Tuning an antibody against the flagellar chaperone FlgA

FlgA is a chaperone that helps assemble the P-ring of the bacterial flagellar basal body. The target here was an Enterobacter FlgA sequence, possibly a single domain, and the site was a patch of strands and neighboring loops.

Target: MTQVDDVVGMTVKRRIRDRQPITKHQLDMPLLVERGQRVMMVAVQNGVEARTVGEAMKKGRKGETIKVKNQSSGKVVTAVVTERGVVQTVNDSTL

Starting antibody Fv: VH: EVQLQQSGTVLARPGASVKMSCEASGYTADNYGIHWVKQRPGQGLEWIGAIWSASGRISYIQKFKGKAKLTAVTSTTSVYMELSSLTNEDSAVYYCTLENFPYGDYYWGQGTLVTVSA VL: EIVLTQSPVTLSVTPGDSVSLSCRASRDIEKNLHWFQQTSHESPRLLIKYASESVSGIPSRFSGSGSGTDFTLSINSVETEDFGMYFCQQVLIDVPTFGGGTKLEIK

Structure prediction before any mutation:
Amino acid sequence: MTQVDDVVGMTVKRRIRDRQPITKHQLDMPLLVERGQRVMMVAVQNGVEARTVGEAMKKGRKGETIKVKNQSSGKVVTAVVTERGVVQTVNDSTL
Amino acid sequence: EVQLQQSGTVLARPGASVKMSCEASGYTADNYGIHWVKQRPGQGLEWIGAIWSASGRISYIQKFKGKAKLTAVTSTTSVYMELSSLTNEDSAVYYCTLENFPYGDYYWGQGTLVTVSA
Amino acid sequence: EIVLTQSPVTLSVTPGDSVSLSCRASRDIEKNLHWFQQTSHESPRLLIKYASESVSGIPSRFSGSGSGTDFTLSINSVETEDFGMYFCQQVLIDVPTFGGGTKLEIK
């Protein structure tokens, strides 16, 4: 059985030992951002990378989308966790 | 506790190249930038470029593209800057500095003096 | 590309005076501005980060204010060790430029 993203809800009669692949991937992904953590918010426009300080509003692993509060403006935006302590705003958002 | 040690004074002739080093120790942050800054005698601070630890990205101000080349040794905290085609305008002190983004703290090396003379 | 204009270029004061140094950005940089001090023959040191945040080990007589395009570094009761150069730096974009500096000198 290959790894499948939709293993949830599948009950294999033999079950068992095979349900690990998806869970194993999720268990091996570290938290890169914790709730309340001060993070770098990155936006790229016209080839220029802008950076500012934000506060993560929930924990996240690489690739997860979380809300982040811009420390300077107080504005809450949606961003993708890219690296430890780093989030990138989604394409139609600014810092 | 955070310390940046830079390589020693360089005396060079016009047209030569120089490679200088910056070694950082005593820091624990996972996300940082190593920046390079030029200062001619009696002049202000001029940002050259940086290497960003998380992404490995290197950025330069336009004036130094083609003049400066930044490199880093994988697995160490050593960063190098090479300046090519030296002229008298390159005579300056060159600082490296470590920024622990997003906290904004800066730690400076002692500077490397480069003197270019015929 | 973001230009920072510092004023005055030179400020002459007597120890004990309180002073303000100005930094103006060519565009809105929110609070993404740092202040550095450089006394003669030494590396710069960070005084204020993100416009107004304090830095460990820096005397409380240094404070910063401002947001957007206009920023101020304030020194309450200048001491003899404070004479030297002061630079602002924008840290909004990945080419974090410096202002031209203000020289604080004894009158």

Every structure and outcome below reflects a computer's prediction of the interface, and none was measured in a lab. Numbering runs sequentially along each chain. Antibody residues are labeled heavy-chain or light-chain, and unlabeled residues belong to FlgA.

1. Light-chain K31G/Y50I/I93P/D94Y was a large predicted regression from the starting design, with no reliable pose. Light-chain Lys31 had hydrogen-bonded to Ser72, light-chain Tyr50 had rested against Arg38 and Val53, and light-chain Asp94 had paired backbones with Glu49. A proline beside that pairing may have distorted it.

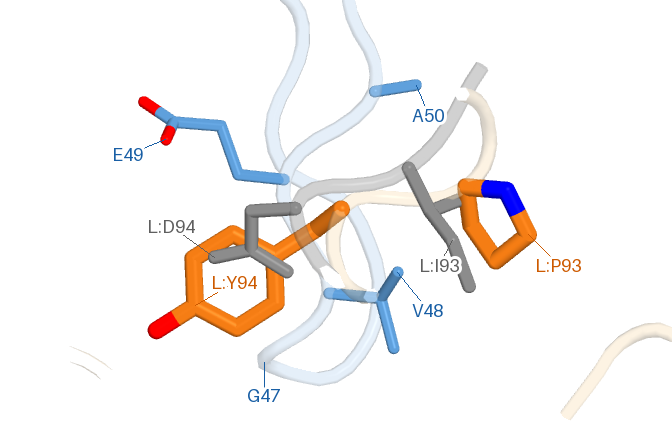
Light-chain D94Y/I93P overlaid on the earlier pose near Val48, Glu49 and Ala50, with old side chains gray, new ones orange and target residues blue. The close-ups each come from a single predicted structure, whose polar contacts are dashed; the text counts only contacts that most of the models share.

2. For light-chain N32L/I93T, the predicted verdict was unfavorable, and the pose became uncertain. Light-chain Asn32 had hydrogen-bonded to Thr52, which leucine's side chain cannot do. That seemed the likelier cost, since light-chain Ile93 had only grazed the target.

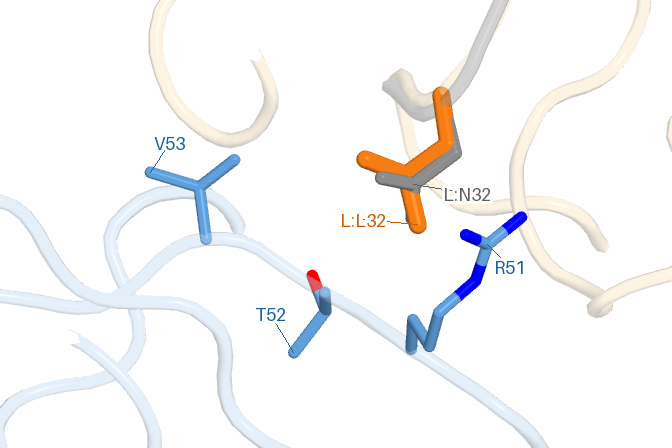
Light-chain N32L near Arg51, Thr52 and Val53.

3. Light-chain E30D/Y50D/L92P/D94V had a strongly unfavorable predicted effect, leaving no dependable pose. Light-chain Leu92 had shared a backbone hydrogen bond with Arg51, and proline, lacking an amide hydrogen, could have disrupted that pairing. Contacts with Asn70, Arg38 and Val53 were also at stake.

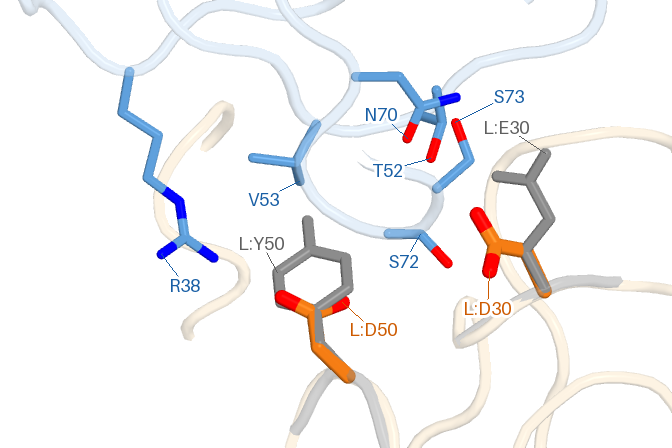
Light-chain E30D/Y50D overlaid on the earlier pose near Arg38, Val53, Asn70 and Ser72.

4. Relative to the starting design, heavy-chain N31T/W52G/P102I with light-chain E30T greatly weakened the modeled association. No convincing pose emerged. Heavy-chain Trp52 had leaned on Arg51, while heavy-chain Pro102 had covered Arg38, Val39 and Met40, so either replacement might have mattered.

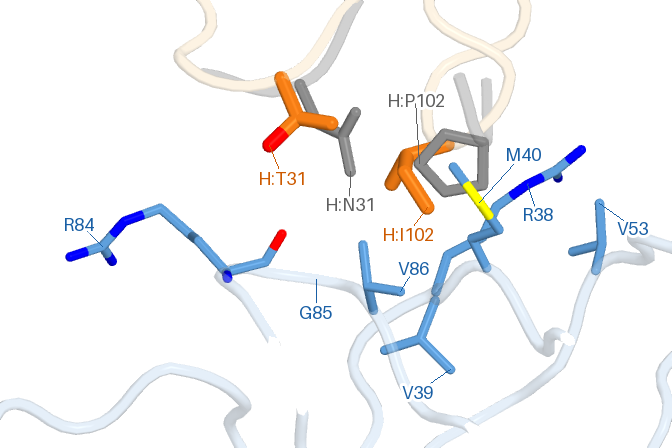
Heavy-chain P102I/N31T overlaid on the earlier pose near Arg38, Met40 and Arg84.

5. Heavy-chain P102S with light-chain I93V was predicted to bind far more loosely, again without a settled pose. Serine offers less nonpolar surface and more flexibility than heavy-chain Pro102, whose backbone had also bonded to Arg38. That loss was a likelier culprit than trimming light-chain Ile93, though neither was tested alone.

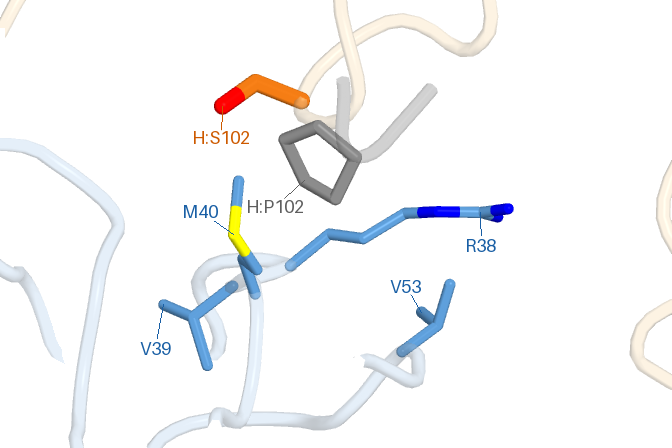
Heavy-chain P102S overlaid on the earlier pose near Arg38, Val39 and Met40.

6. Heavy-chain A54E with light-chain L92F was expected to leave the antibody better able to bind. Heavy-chain Ala54 had simply touched Glu83, whereas glutamate formed a salt bridge with Arg84 and bonded to its backbone. Light-chain Phe92 kept the Arg51 backbone bond and reached Thr52 and Leu95. Elsewhere, heavy-chain Glu99 gained a salt bridge with Arg51. Both mutations entered the working design.

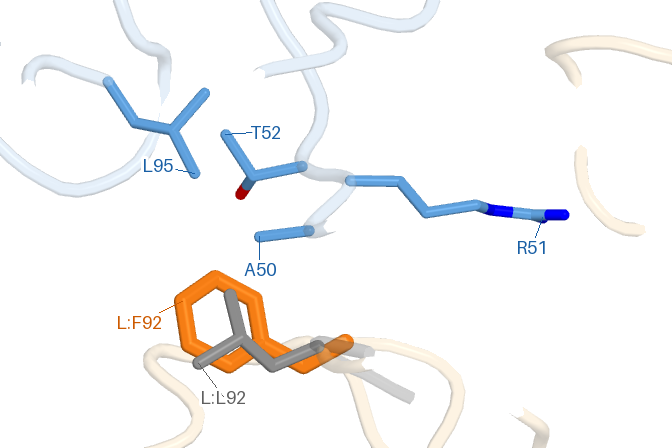
Light-chain L92F near Ala50, Arg51, Thr52 and Leu95.

7. Heavy-chain F101D with light-chain V91Y was a large computed step back from the working design, with no trustworthy pose. Heavy-chain Phe101 had lain against Arg51. Aspartate might seem a natural partner, but burying its charge could have been costly, as could fitting tyrosine in place of light-chain Val91.

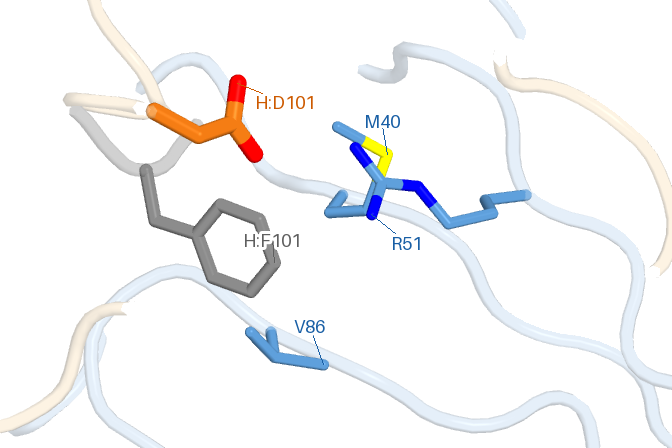
Heavy-chain F101D overlaid on the earlier pose near Met40, Arg51 and Val86.

8. On light-chain E53Q/F92L, the predicted verdict was strongly unfavorable. Light-chain Gln53 lost the glutamate's salt bridge with Arg38 and hydrogen bond to Gln71, and light-chain Leu92 gave up Thr52 and Leu95. The pose shifted, and heavy-chain hydrogen bonds to Glu83 and Arg84 disappeared too.

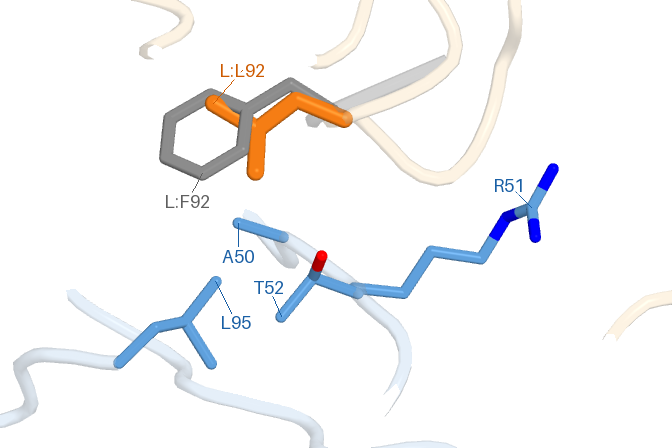
Light-chain F92L near Arg51, Thr52 and Leu95, with the old binder overlaid on the new pose.

9. Heavy-chain W52Y with light-chain K31N had a favorable predicted effect on binding. Before and after, the heavy-chain position only brushed Arg51 and the light-chain position only brushed the Ser72 area, so their contacts did not explain the gain. Nearby, light-chain Ile93 settled against Ala50. Both mutations were kept.

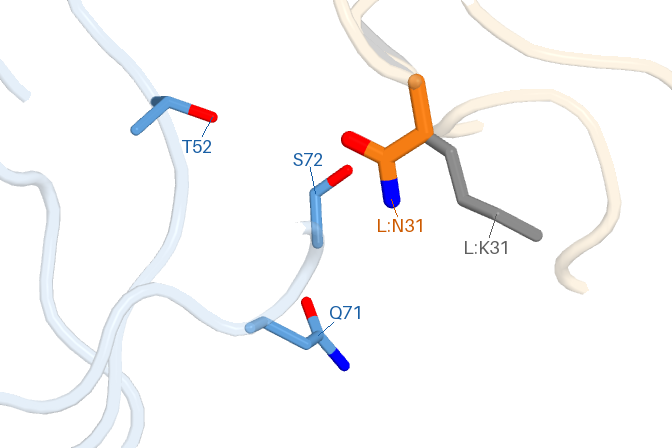
Light-chain K31N near Thr52, Gln71 and Ser72.

10. Against the working design, heavy-chain Y52G with light-chain N31Y/F92Y/I93L sharply weakened the predicted association. Heavy-chain Gly52 made no lasting contact and may have left its loop less supported. Light-chain Tyr92 kept the Arg51 backbone bond but traded Thr52 for Ala50, while light-chain Tyr31 met Ser72. No single cause stood out.

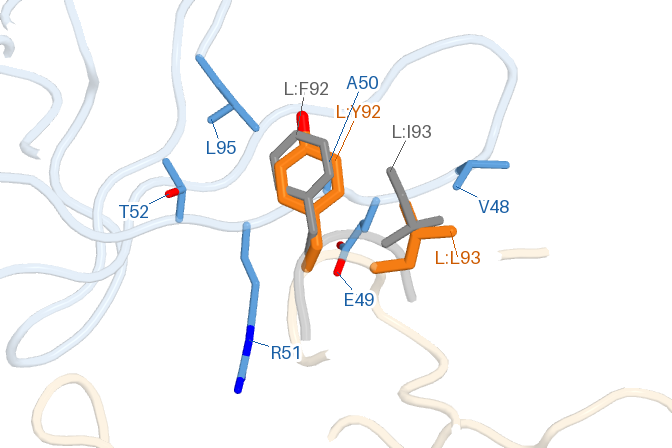
Light-chain F92Y/I93L near Ala50, Arg51, Thr52 and Leu95.

11. Heavy-chain D30S/E54W/S55I with light-chain Y50W was predicted to bind more loosely than the working design. Heavy-chain Trp54 spread across Met40, Arg84 and Val86 but forfeited the Arg84 salt bridge, and heavy-chain Ser30 offered that arginine only a hydrogen bond. Extra packing apparently did not make up for removing both acids.

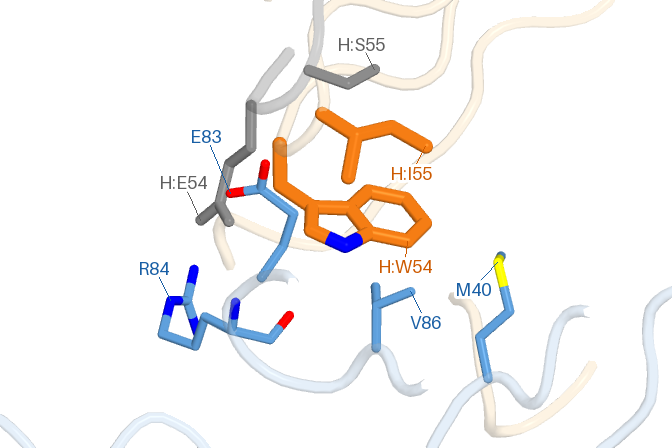
Heavy-chain E54W/S55I near Met40, Glu83, Arg84 and Val86.

12. Heavy-chain F101L with light-chain I93L/D94S/P96S was expected to improve binding. Light-chain Asp94 had sat close to the similarly charged Glu49. Serine kept the backbone pairing and added a hydrogen bond, plausibly relieving repulsion. Light-chain Leu93 reached Val48 as well as Ala50, while the other two mutated positions made little or no contact. Heavy-chain Asp30 also bridged to Arg84, and heavy-chain Tyr52 bonded to Arg51. All four mutations were carried forward.

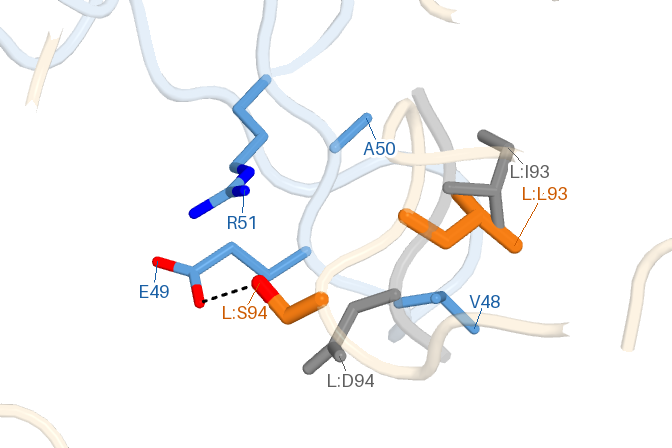
Light-chain D94S/I93L near Val48, Glu49 and Ala50.

13. Light-chain N32R/F92Y was a large predicted regression from the working design. Light-chain Arg32 exchanged asparagine's Thr52 hydrogen bond for one to the Arg51 backbone, bringing positive charge to an arginine-bearing surface. Light-chain Tyr92 lost touch with Leu95, and heavy-chain Asp30 lost its salt bridge. Either mutation could have been responsible.

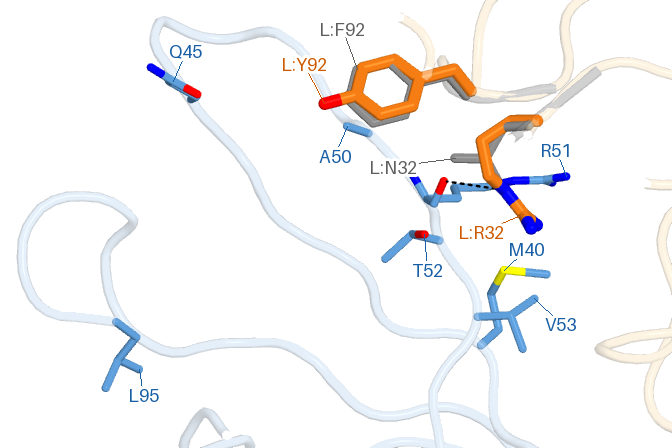
Light-chain N32R/F92Y near Arg51, Thr52, Val53 and Leu95.

14. For light-chain E30V/Y50L, the predicted verdict was neutral, and the working design stayed. Light-chain Val30 dropped glutamate's hydrogen bond to Thr52, while light-chain Leu50 covered Val53 as tyrosine had. New heavy-chain packing on Met40 may have offset the loss.

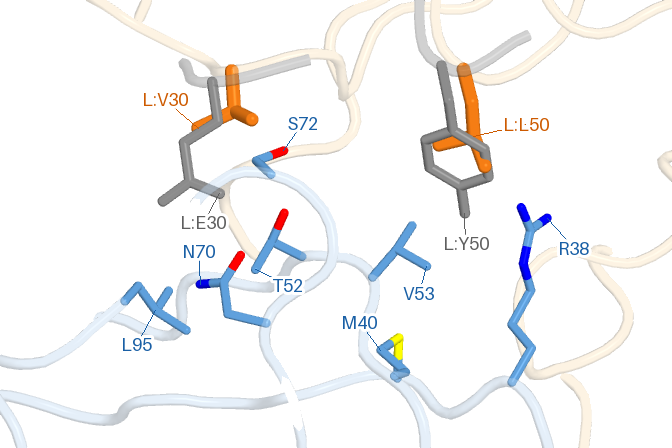
Light-chain E30V/Y50L near Thr52, Val53 and Ser72.

15. Light-chain R27S/S94L was about neutral for predicted binding and was not kept. Light-chain Ser27 lost arginine's hydrogen bond to Gln45. Light-chain Leu94 lost serine's side-chain bond to Glu49 but preserved the backbone pairing, suggesting that neither side-chain bond was essential.

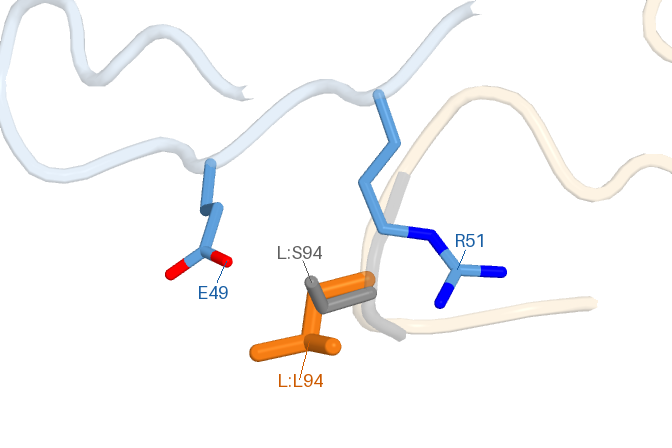
Light-chain S94L near Glu49 and Arg51.

16. Relative to the working design, light-chain R27L/L93F left the modeled association essentially unchanged. The bond from light-chain Arg27 to Gln45 again appeared dispensable, and light-chain Phe93 touched Val48 and Ala50 just as leucine had.

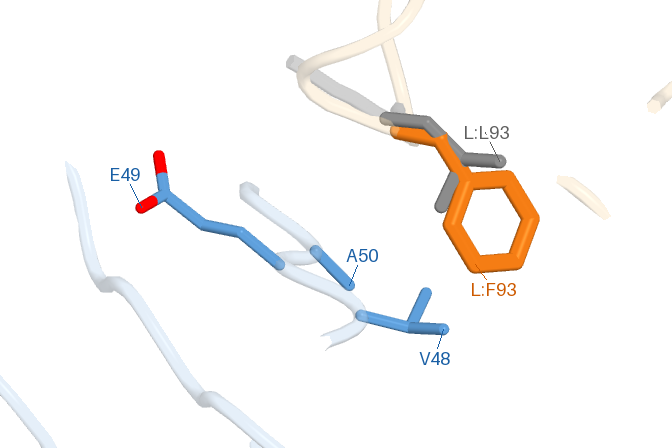
Light-chain L93F near Val48, Glu49 and Ala50.

The best design was the one from round 12, carrying heavy-chain W52Y/A54E/F101L and light-chain K31N/L92F/I93L/D94S/P96S. It had a confidently modeled interface and was predicted to bind far better than the start.

Final design: VH: EVQLQQSGTVLARPGASVKMSCEASGYTADNYGIHWVKQRPGQGLEWIGAIYSESGRISYIQKFKGKAKLTAVTSTTSVYMELSSLTNEDSAVYYCTLENLPYGDYYWGQGTLVTVSA VL: EIVLTQSPVTLSVTPGDSVSLSCRASRDIENNLHWFQQTSHESPRLLIKYASESVSGIPSRFSGSGSGTDFTLSINSVETEDFGMYFCQQVFLSVSTFGGGTKLEIK

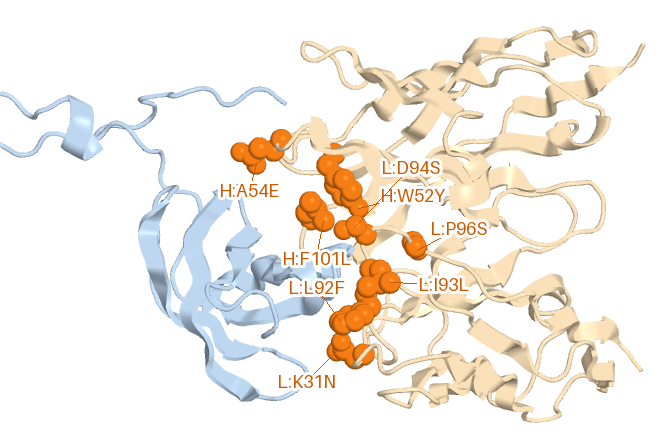
The final complex, with FlgA pale blue, the antibody pale orange and side chains that differ from the start as orange spheres.

So what did FlgA want? The predictions favored backbone pairing of light-chain positions 92 and 94 with Arg51 and Glu49, using phenylalanine at 92, a hydrophobic side chain at 93 and an uncharged serine or leucine at 94. They also favored acids facing the target's arginines: heavy-chain Asp30 and Glu54 at Arg84, heavy-chain Glu99 at Arg51 and light-chain Glu53 at Arg38. Heavy-chain Arg57 supplied the opposite charge for Glu49. Heavy-chain Pro102 over Arg38 to Met40 and light-chain Asn32 at Thr52 looked worth keeping, while light-chain positions 27, 30 and 50 tolerated some change.

The predictions argued against removing the acids that faced arginines, putting proline at light-chain 92 or 93, tyrosine at light-chain 92, glycine at heavy-chain 52 or aspartate at heavy-chain 101. Every round changed several residues together, so these preferences remain inferences.